# Editing a minibinder against a Campylobacter HAD family hydrolase

A helical methionine marked the site on this target, a HAD family hydrolase from an unclassified Campylobacter. The 67-residue starting minibinder surrounded it with hydrophobic side chains. Every structure and outcome here reflects a computational model's view of the interface, not a laboratory measurement.

Target sequence: MKTIIFDMDGTLLDSKKAICESINFTRNRLDLAPLEHDYIMSVINDPAQNPFIALYGTQSVSAELGAEFMAVYMGNYRKFALPYPGILDLLKKCKNAGYFVALASNAPQASLASIAEFTGLSEFFDFIVGESERVPHKPDPAMILEVLKNSKFKKAIFLGDSKKDEFAAKRANIQYLQVSWGMGEFREGVKNAKTPEQAWEIIDKF

Starting binder: SNKEIVKKMAKEMSSFSKETIKELFKILINFMSPEIVEIFLGPEFLELHKALKSLSLEEIYKIIDEV

Backbone model:
């Protein structure tokens, strides 16, 4: 019996369209043409670039535009952030196997129950943890340790899409699985899964 | 200081009502991760996000009410 811990954005939920539509909204308010979504993502993922400057051509936005962006992003997230293909089946298999299933996200703790509900994921989680005053965000291991305190199963694996996820899992001394069906890429030196189906096979065998 | 960061931004938002500023700050801290804030709103809003997280809601509201 096992504890299976998931990151949210880029692992379970496809937030790409919500991000890109919101950036293009902001660009429109700055009298800029919309950008292709794949280009936007390449800018965001390029560590050599400042994505804010690259996407908007400015060092700051007015407080008013920032406020509009926050509201637009929240609305677009609710509309477009859907589970990746295969995610519901993966979560169902984990639940049917009797595994303890948890969400560990850098999103604020206060938002997670609502997000899980409107995306149709809430029934699959035995435990949900996010960032709060007491629980710092990843790569700090605190979120993973909170899951382990609340699970009766000590054998655990964390599925994530970034270095912060890997480091949190390593620091918590549990298995890590890098996933590349969403926002993450293949990474040398760790276990990888390209699809939720591959992830299930790894989860079930470890 | 963290209070000075919050006060500066609240003053820059003075075209909004104080109630609107309070709701916007709650959206920022309750719904947006640091990664999203940094990427889409820029470093000034990321500083605000961190400053808000370091303060109680009562302290934040007091700062806004005094602007």
């Amino acid at each position: 019996m096992k504890t299976i811990i998931f990151d949210m954005d880029g692992t379970l939920l496809d937030s790409k369209k919500a991000i890109c539509e919101s950036i293009n909204f902001t660009r429109n308010r700055l009298d800029l043409a919309p950008l292709e979504h794949d280009y936007i993502m390449s800018v965001i993922n390029d560590p050599a670039q400042n994505p804010f400057i690259a996407l908007y051509g400015t060092q700051s936005v007015s407080a008013e535009l920032g406020a509009e962006f926050m509201a637009v992003y929240m609305g677009n997230y609710r509309k477009f952030a859907l589970p990746y293909p295969g995610i519901l089946d993966l979560l169902k298999k984990c639940k049917n196997a009797g595994y303890f299933v948890a969400l560990a996200s850098n999103a604020p703790q206060a938002s997670l129950a609502s997000i899980a509900e409107f995306t149709g994921l809430s029934e699959f989680f035995d435990f949900i943890v996010g960032e709060s005053e007491r629980v710092p965000h990843k790569p700090d291991p605190a979120m993973i340790l909170e899951v382990l305190k609340n699970s009766k199963f000590k054998k655990a694996i964390f599925l994530g899409d970034s270095k912060k996820d890997e480091f949190a899992a390593k620091r918590a001394n549990i298995q890590y699985l890098q996933v590349s069906w969403g926002m993450g890429e293949f990474r040398e030196g760790v276990k990888n899964a390209k699809t939720p189906e591959q992830a299930w096979e790894i989860i079930d065998k470890f | 200081s963290n209070k000075e960061i919050v006060k500066k931004m609240a003053k820059e938002m003075s075209s909004f009502s104080k109630e609107t500023i309070k709701e916007l700050f709650k959206i920022l801290i309750n719904f947006m991760s640091p990664e999203i804030v940094e990427i889409f709103l820029g470093p000034e809003f990321l500083e605000l996000h961190k400053a808000l997280k370091s303060l109680s809601l009562e302290e934040i509201y007091k700062i806004i009410d005094e602007v």

That methionine was target M70. Edited residues always belong to the binder, and each variant was made from, and compared with, the best design so far.

## 1. M13→R, F16→I, E35→I, F45→H

Binder M13 and F16 rested on target A63, with F16 also meeting E64. Binder E35 hydrogen-bonded to target N106, and F45 touched target M70. Predicted affinity fell sharply. The variant could not be placed reliably, so the cause remained unclear.

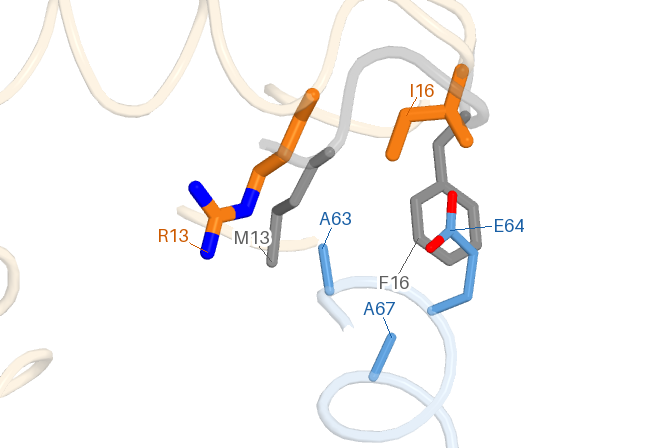
F16→I and M13→R near target A63, E64 and A67, with old side chains gray, new ones orange and target residues blue. In every panel, a dashed line is a polar contact in that particular model; only those that persist from model to model count as bonds in the text.

## 2. I29→K

In helix 2, I29 only grazed target P108. The edit was predicted to be helpful and was carried forward. Lysine made equally little contact, but binder N30 gained a backbone hydrogen bond to target S111, while F16 and M32 reached target A67 and Y73, respectively. The benefit may have been indirect.

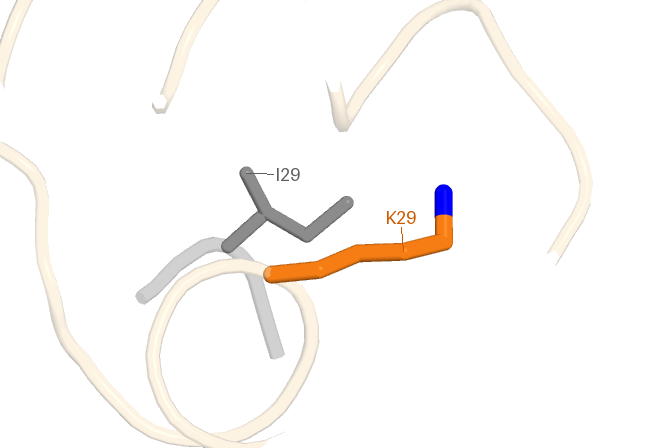
I29→K, with no target residue close enough to draw.

## 3. L24→G, L28→M

Both helix 2 leucines lay against target M70, and L24 also met target A67. Predicted binding was reduced. Methionine kept the M70 contact, but glycine hardly reached it, and the bond to target S111 disappeared. Glycine probably cost both packing and helix stability.

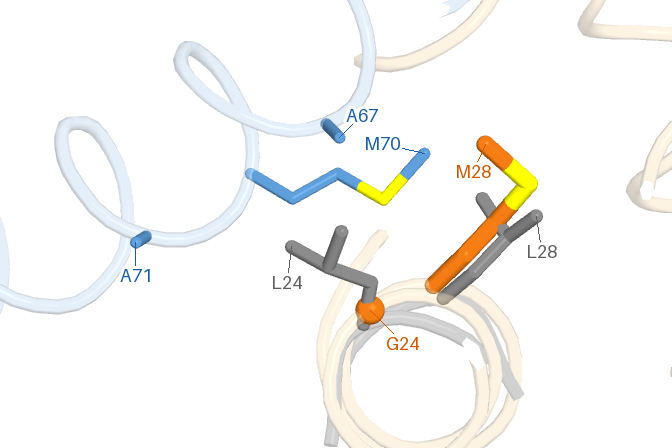
L24→G and L28→M beside target A67, M70 and A71.

## 4. L41→F, K50→R

L41 in helix 3 nestled against target G66, F69 and M70; K50 in helix 4 had no steady partner. This variant was expected to be a much weaker binder. Phenylalanine kept the same neighbours, arginine found none, and binder K53 lost target E133. The ring may have crowded the site, though the contacts explained little.

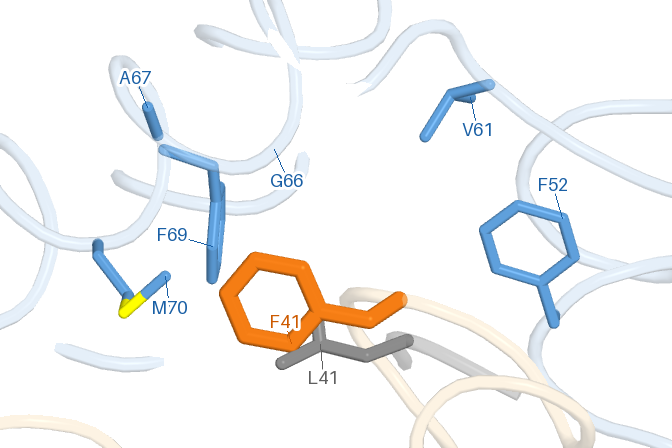
L41→F among target F52, G66, F69 and M70.

## 5. M13→F, M32→L, F40→V, K50→R

M13 touched target A63, and loop residue M32 met target F69, M70 and Y73. F40 in helix 3 contacted target I19, I23, I44 and F69, while K50 was unengaged. Predicted affinity rose, and all four edits were kept. F13 retained target A63, L32 target M70 and Y73, and V40 target I23 and F69. A smaller residue 40 may have eased crowding, but no edit was isolated.

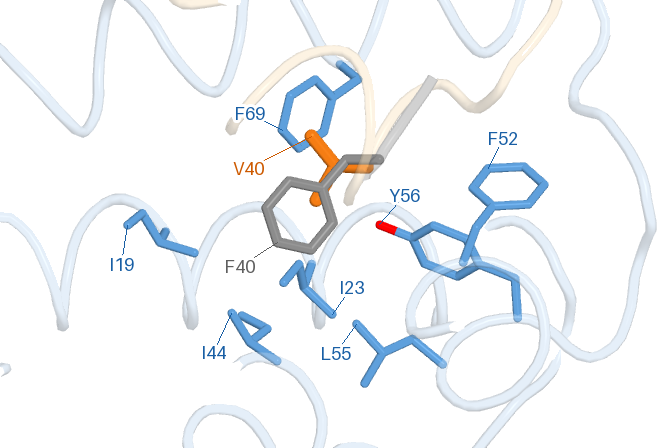
F40→V facing target I19, I23, I44 and F69.

## 6. I36→F, G42→I

I36 in helix 3 sat against target I19 and Y73, and loop residue G42 skimmed target F52. Predicted binding was greatly reduced, and no dependable arrangement emerged. The ring may have been too large, or the loop may have needed glycine's flexibility.

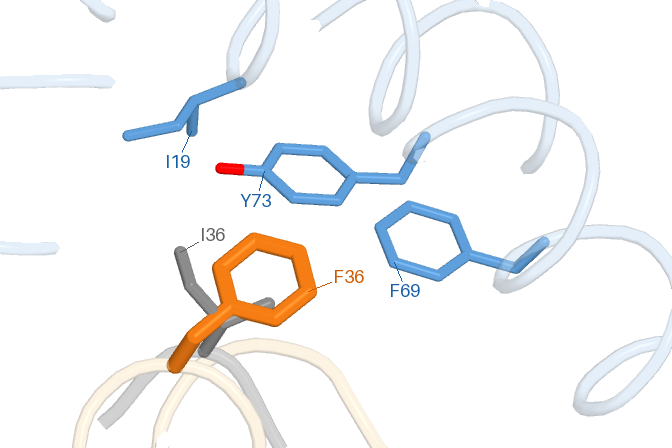
I36→F beside target I19, F69 and Y73.

## 7. E12→Y, V40→W

E12 in helix 1 brushed target A63, while V40 contacted target I23 and F69. The pair was predicted to be very harmful. The binder's placement became uncertain, plausibly because tryptophan overfilled the space at position 40.

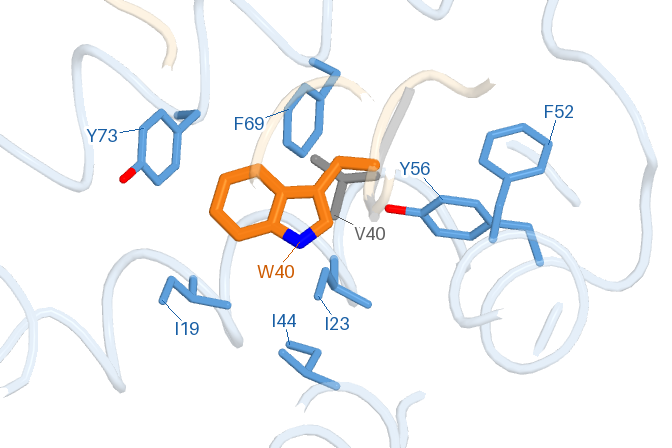
V40→W among target I23, F52, Y56 and F69.

## 8. F13→W, N30→L, V40→I, S54→R

F13 touched target A63, N30 target A110, and V40 target I23 and F69; S54 scarcely reached target E133. The variant was predicted to bind more weakly. Isoleucine lost target I23, while the other edited positions kept their partners. Even modest extra bulk at position 40 may have fitted poorly.

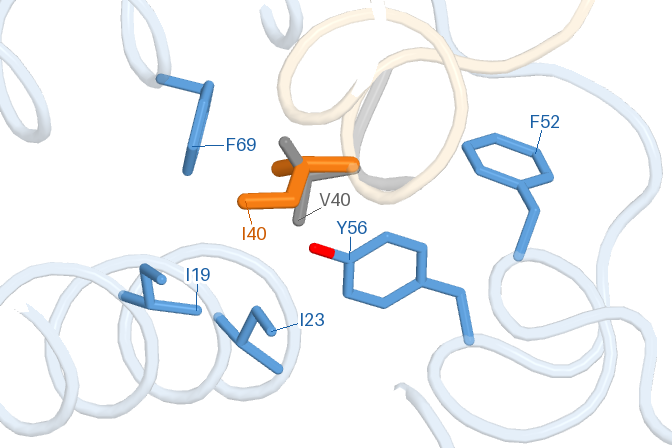
V40→I near target I23, F52 and F69.

## 9. L41→N, K53→P

L41 lay against target G66, F69 and M70, and K53 formed a salt bridge with target E131. Predicted affinity fell steeply, leaving no trustworthy complex. Asparagine was probably too polar for that hydrophobic patch, while proline removed a charge and may have disrupted helix 4.

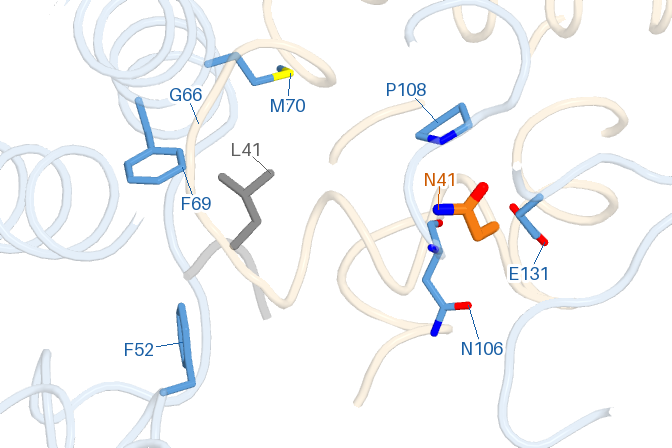
L41→N, laid onto the earlier design's pose, near target G66, F69 and M70.

## 10. S15→H, I39→M, E44→L, K53→N

S15 hydrogen-bonded to target E64, I39 contacted target I44 and P51, and K53 paired with target E131. Binder E44 had no lasting contact. A much weaker binder was expected from these edits. The hydrogen bond, salt bridge and target P51 contact all vanished, losses that probably outweighed a restored backbone bond to target S111.

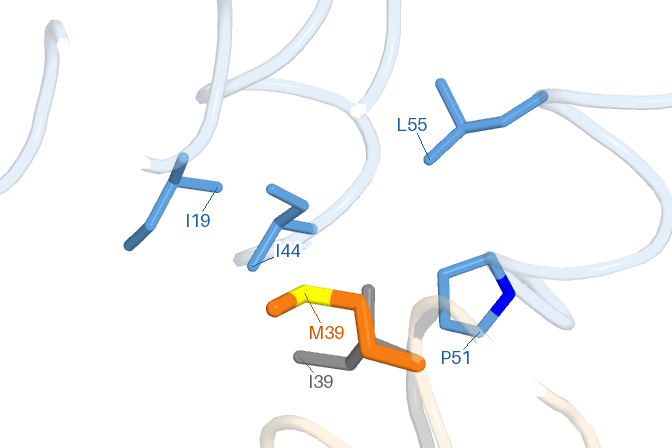
I39→M beside target I19, I44, P51 and L55.

## 11. F16→L, V40→F

Loop residue F16 covered target E64 and A67, and V40 met target I23 and F69. Predicted binding was reduced. Leucine made no steady contact, binder S15 lost its hydrogen bond, and F40 kept only target I23. Either a loosened loop or renewed crowding could have been responsible.

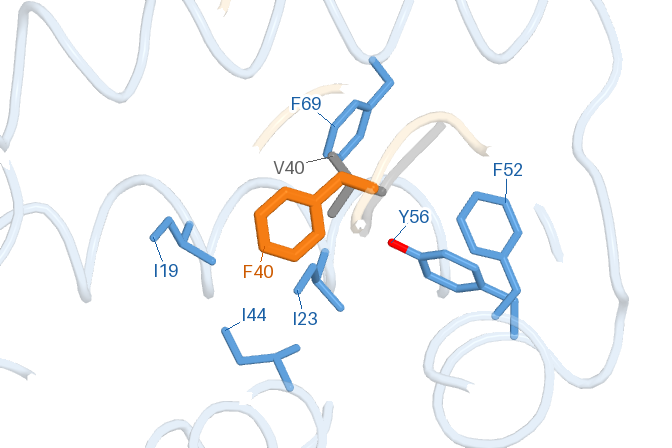
V40→F among target I23, F52, Y56 and F69.

## 12. L24→E, F31→M

In helix 2, L24 touched target A67 and M70, and F31 touched target M74 and S111. Together the edits were predicted to be harmful. Both positions kept their partners, but binder I27 lost target M70. Glutamate's charge probably suited this nonpolar surface poorly, and methionine may have packed less well than the ring.

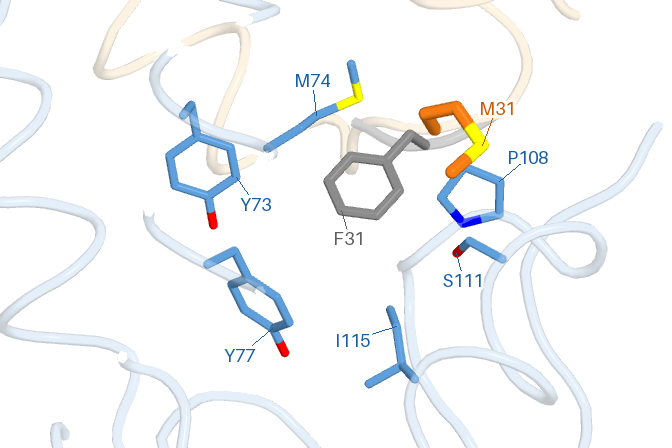
F31→M near target Y73, M74, Y77 and S111.

## 13. E12→D, V40→M, G42→N, P43→L

V40 contacted target I23 and F69, whereas binder E12, G42 and P43 merely grazed target A63, F52 and Q59, respectively. Predicted affinity fell a long way. No reliable placement remained to explain why, though a longer residue 40 and an altered turn into helix 4 were plausible causes.

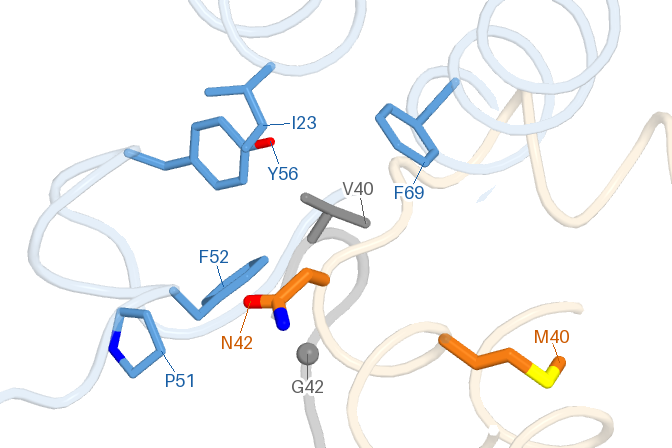
V40→M and G42→N, laid onto the earlier design's pose, near target I23, F52 and F69.

## 14. F16→L, S33→Y

F16 rested on target E64 and A67, and loop residue S33 lightly met target N106, A107 and P108. This variant was predicted to bind far more weakly. Tyrosine nevertheless pressed against that target loop and hydrogen-bonded to target D9, while leucine only brushed target A67. Losing the F16 ring, or accommodating tyrosine, may have cost more than the new contacts returned.

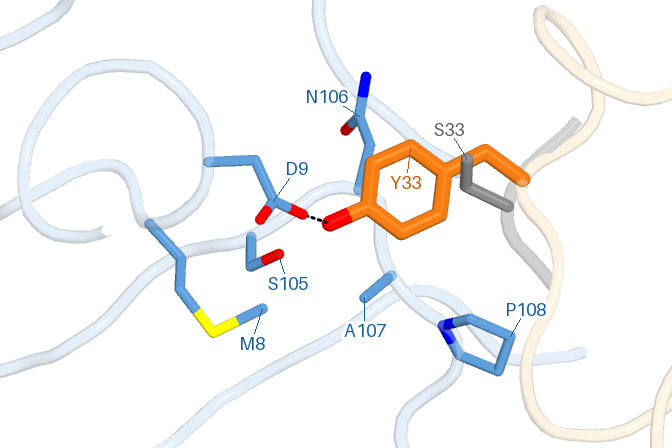
S33→Y beside target D9, N106, A107 and P108.

## 15. F13→V, L28→W, S33→Y, G42→W

F13 touched target A63 and L28 target M70; S33 skimmed target N106 to P108, and G42 target F52. Predicted affinity fell. W42 spread across a patch including target F52, Y56 and F69, but the binder shifted, and its F16, I27 and N30 lost contacts. The added bulk apparently gained one surface at another's expense.

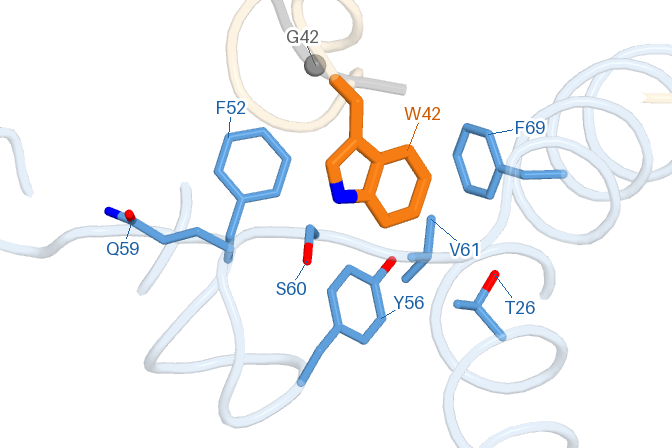
G42→W among target T26, F52, Y56, V61 and F69.

## 16. K29→Y, F31→Y, L32→I, K53→R

K29 grazed target P108, F31 met target M74 and S111, L32 met target M70 and Y73, and K53 paired with target E131. The combination was predicted to be strongly harmful. Both tyrosines kept the earlier contacts and arginine kept the salt bridge, but I32 lost target Y73, and binder E35 lost its salt bridge to target K164. Those losses may have contributed.

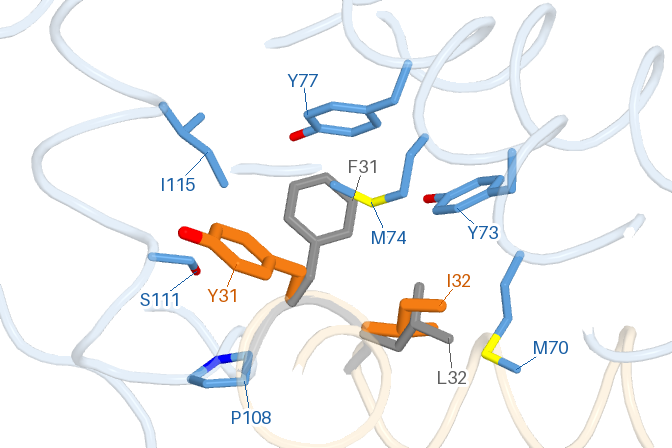
F31→Y and L32→I near target M70, Y73, M74 and S111.

## 17. V40→G, H49→R

V40 lay against target I23 and F69, while H49 in helix 4 hardly reached target E131. Predicted binding was greatly improved, and both edits were kept. R49 formed a salt bridge with target E131. Glycine only skimmed target F52, Y56 and F69, but binder I39 gained target I23 and K53 gained target S132. Removing the side chain may have let helix 3 settle, although its effect could not be separated from arginine's.

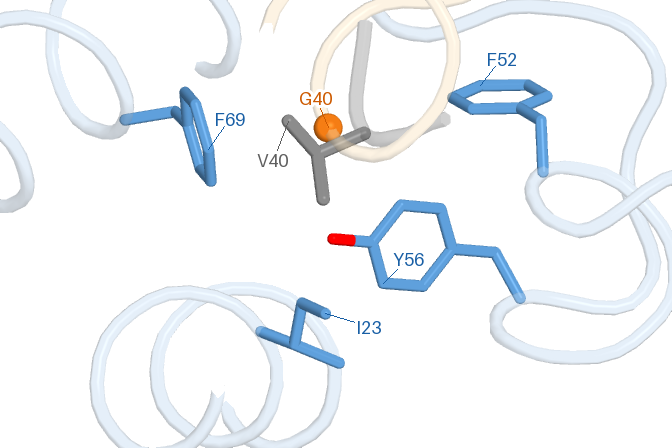
V40→G facing target I23, F52, Y56 and F69.

## What this target wants from a binder

Variant 17 was the best overall and was predicted to bind far more tightly than the start. It carried M13→F, I29→K, M32→L, F40→G (by way of valine), H49→R and K50→R.

Final binder: SNKEIVKKMAKEFSSFSKETIKELFKILKNFLSPEIVEIGLGPEFLELRRALKSLSLEEIYKIIDEV

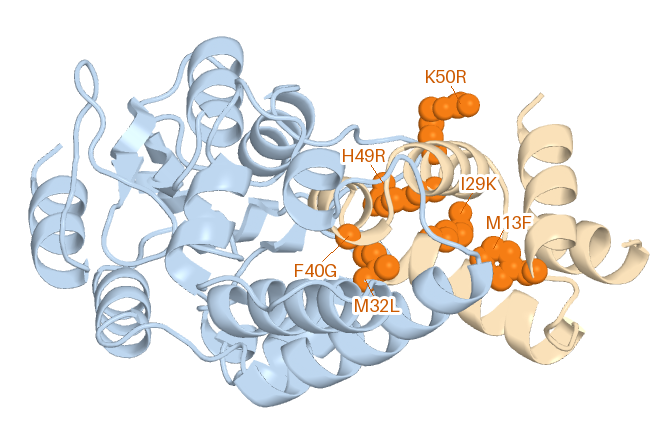
The final complex, with the target pale blue, the binder pale orange and side chains that differ from the start as orange spheres.

The predictions favored a hydrophobic face along the target helix from A63 to M74. Binder F13, F16, F31 and F45 supplied rings, while L24, I27, L28, L32, I36 and L41 supplied aliphatic packing. Binder I39 extended this face to target I23, I44 and P51. Position 40 seemed best kept small: predicted affinity rose in every variant that shrank it and fell in every one that enlarged it, always alongside other edits.

Around that face, the favored design used polar partners: binder S15 for target E64, acidic E35 for target N106 and K164, and basic R49 and K53 for target E131. The predictions disfavored variants that gave up these interactions or the F16 ring, made binder positions 24 or 41 polar, or put large rings at 33, 36, 41 or 42, even where the extra bulk made new contacts.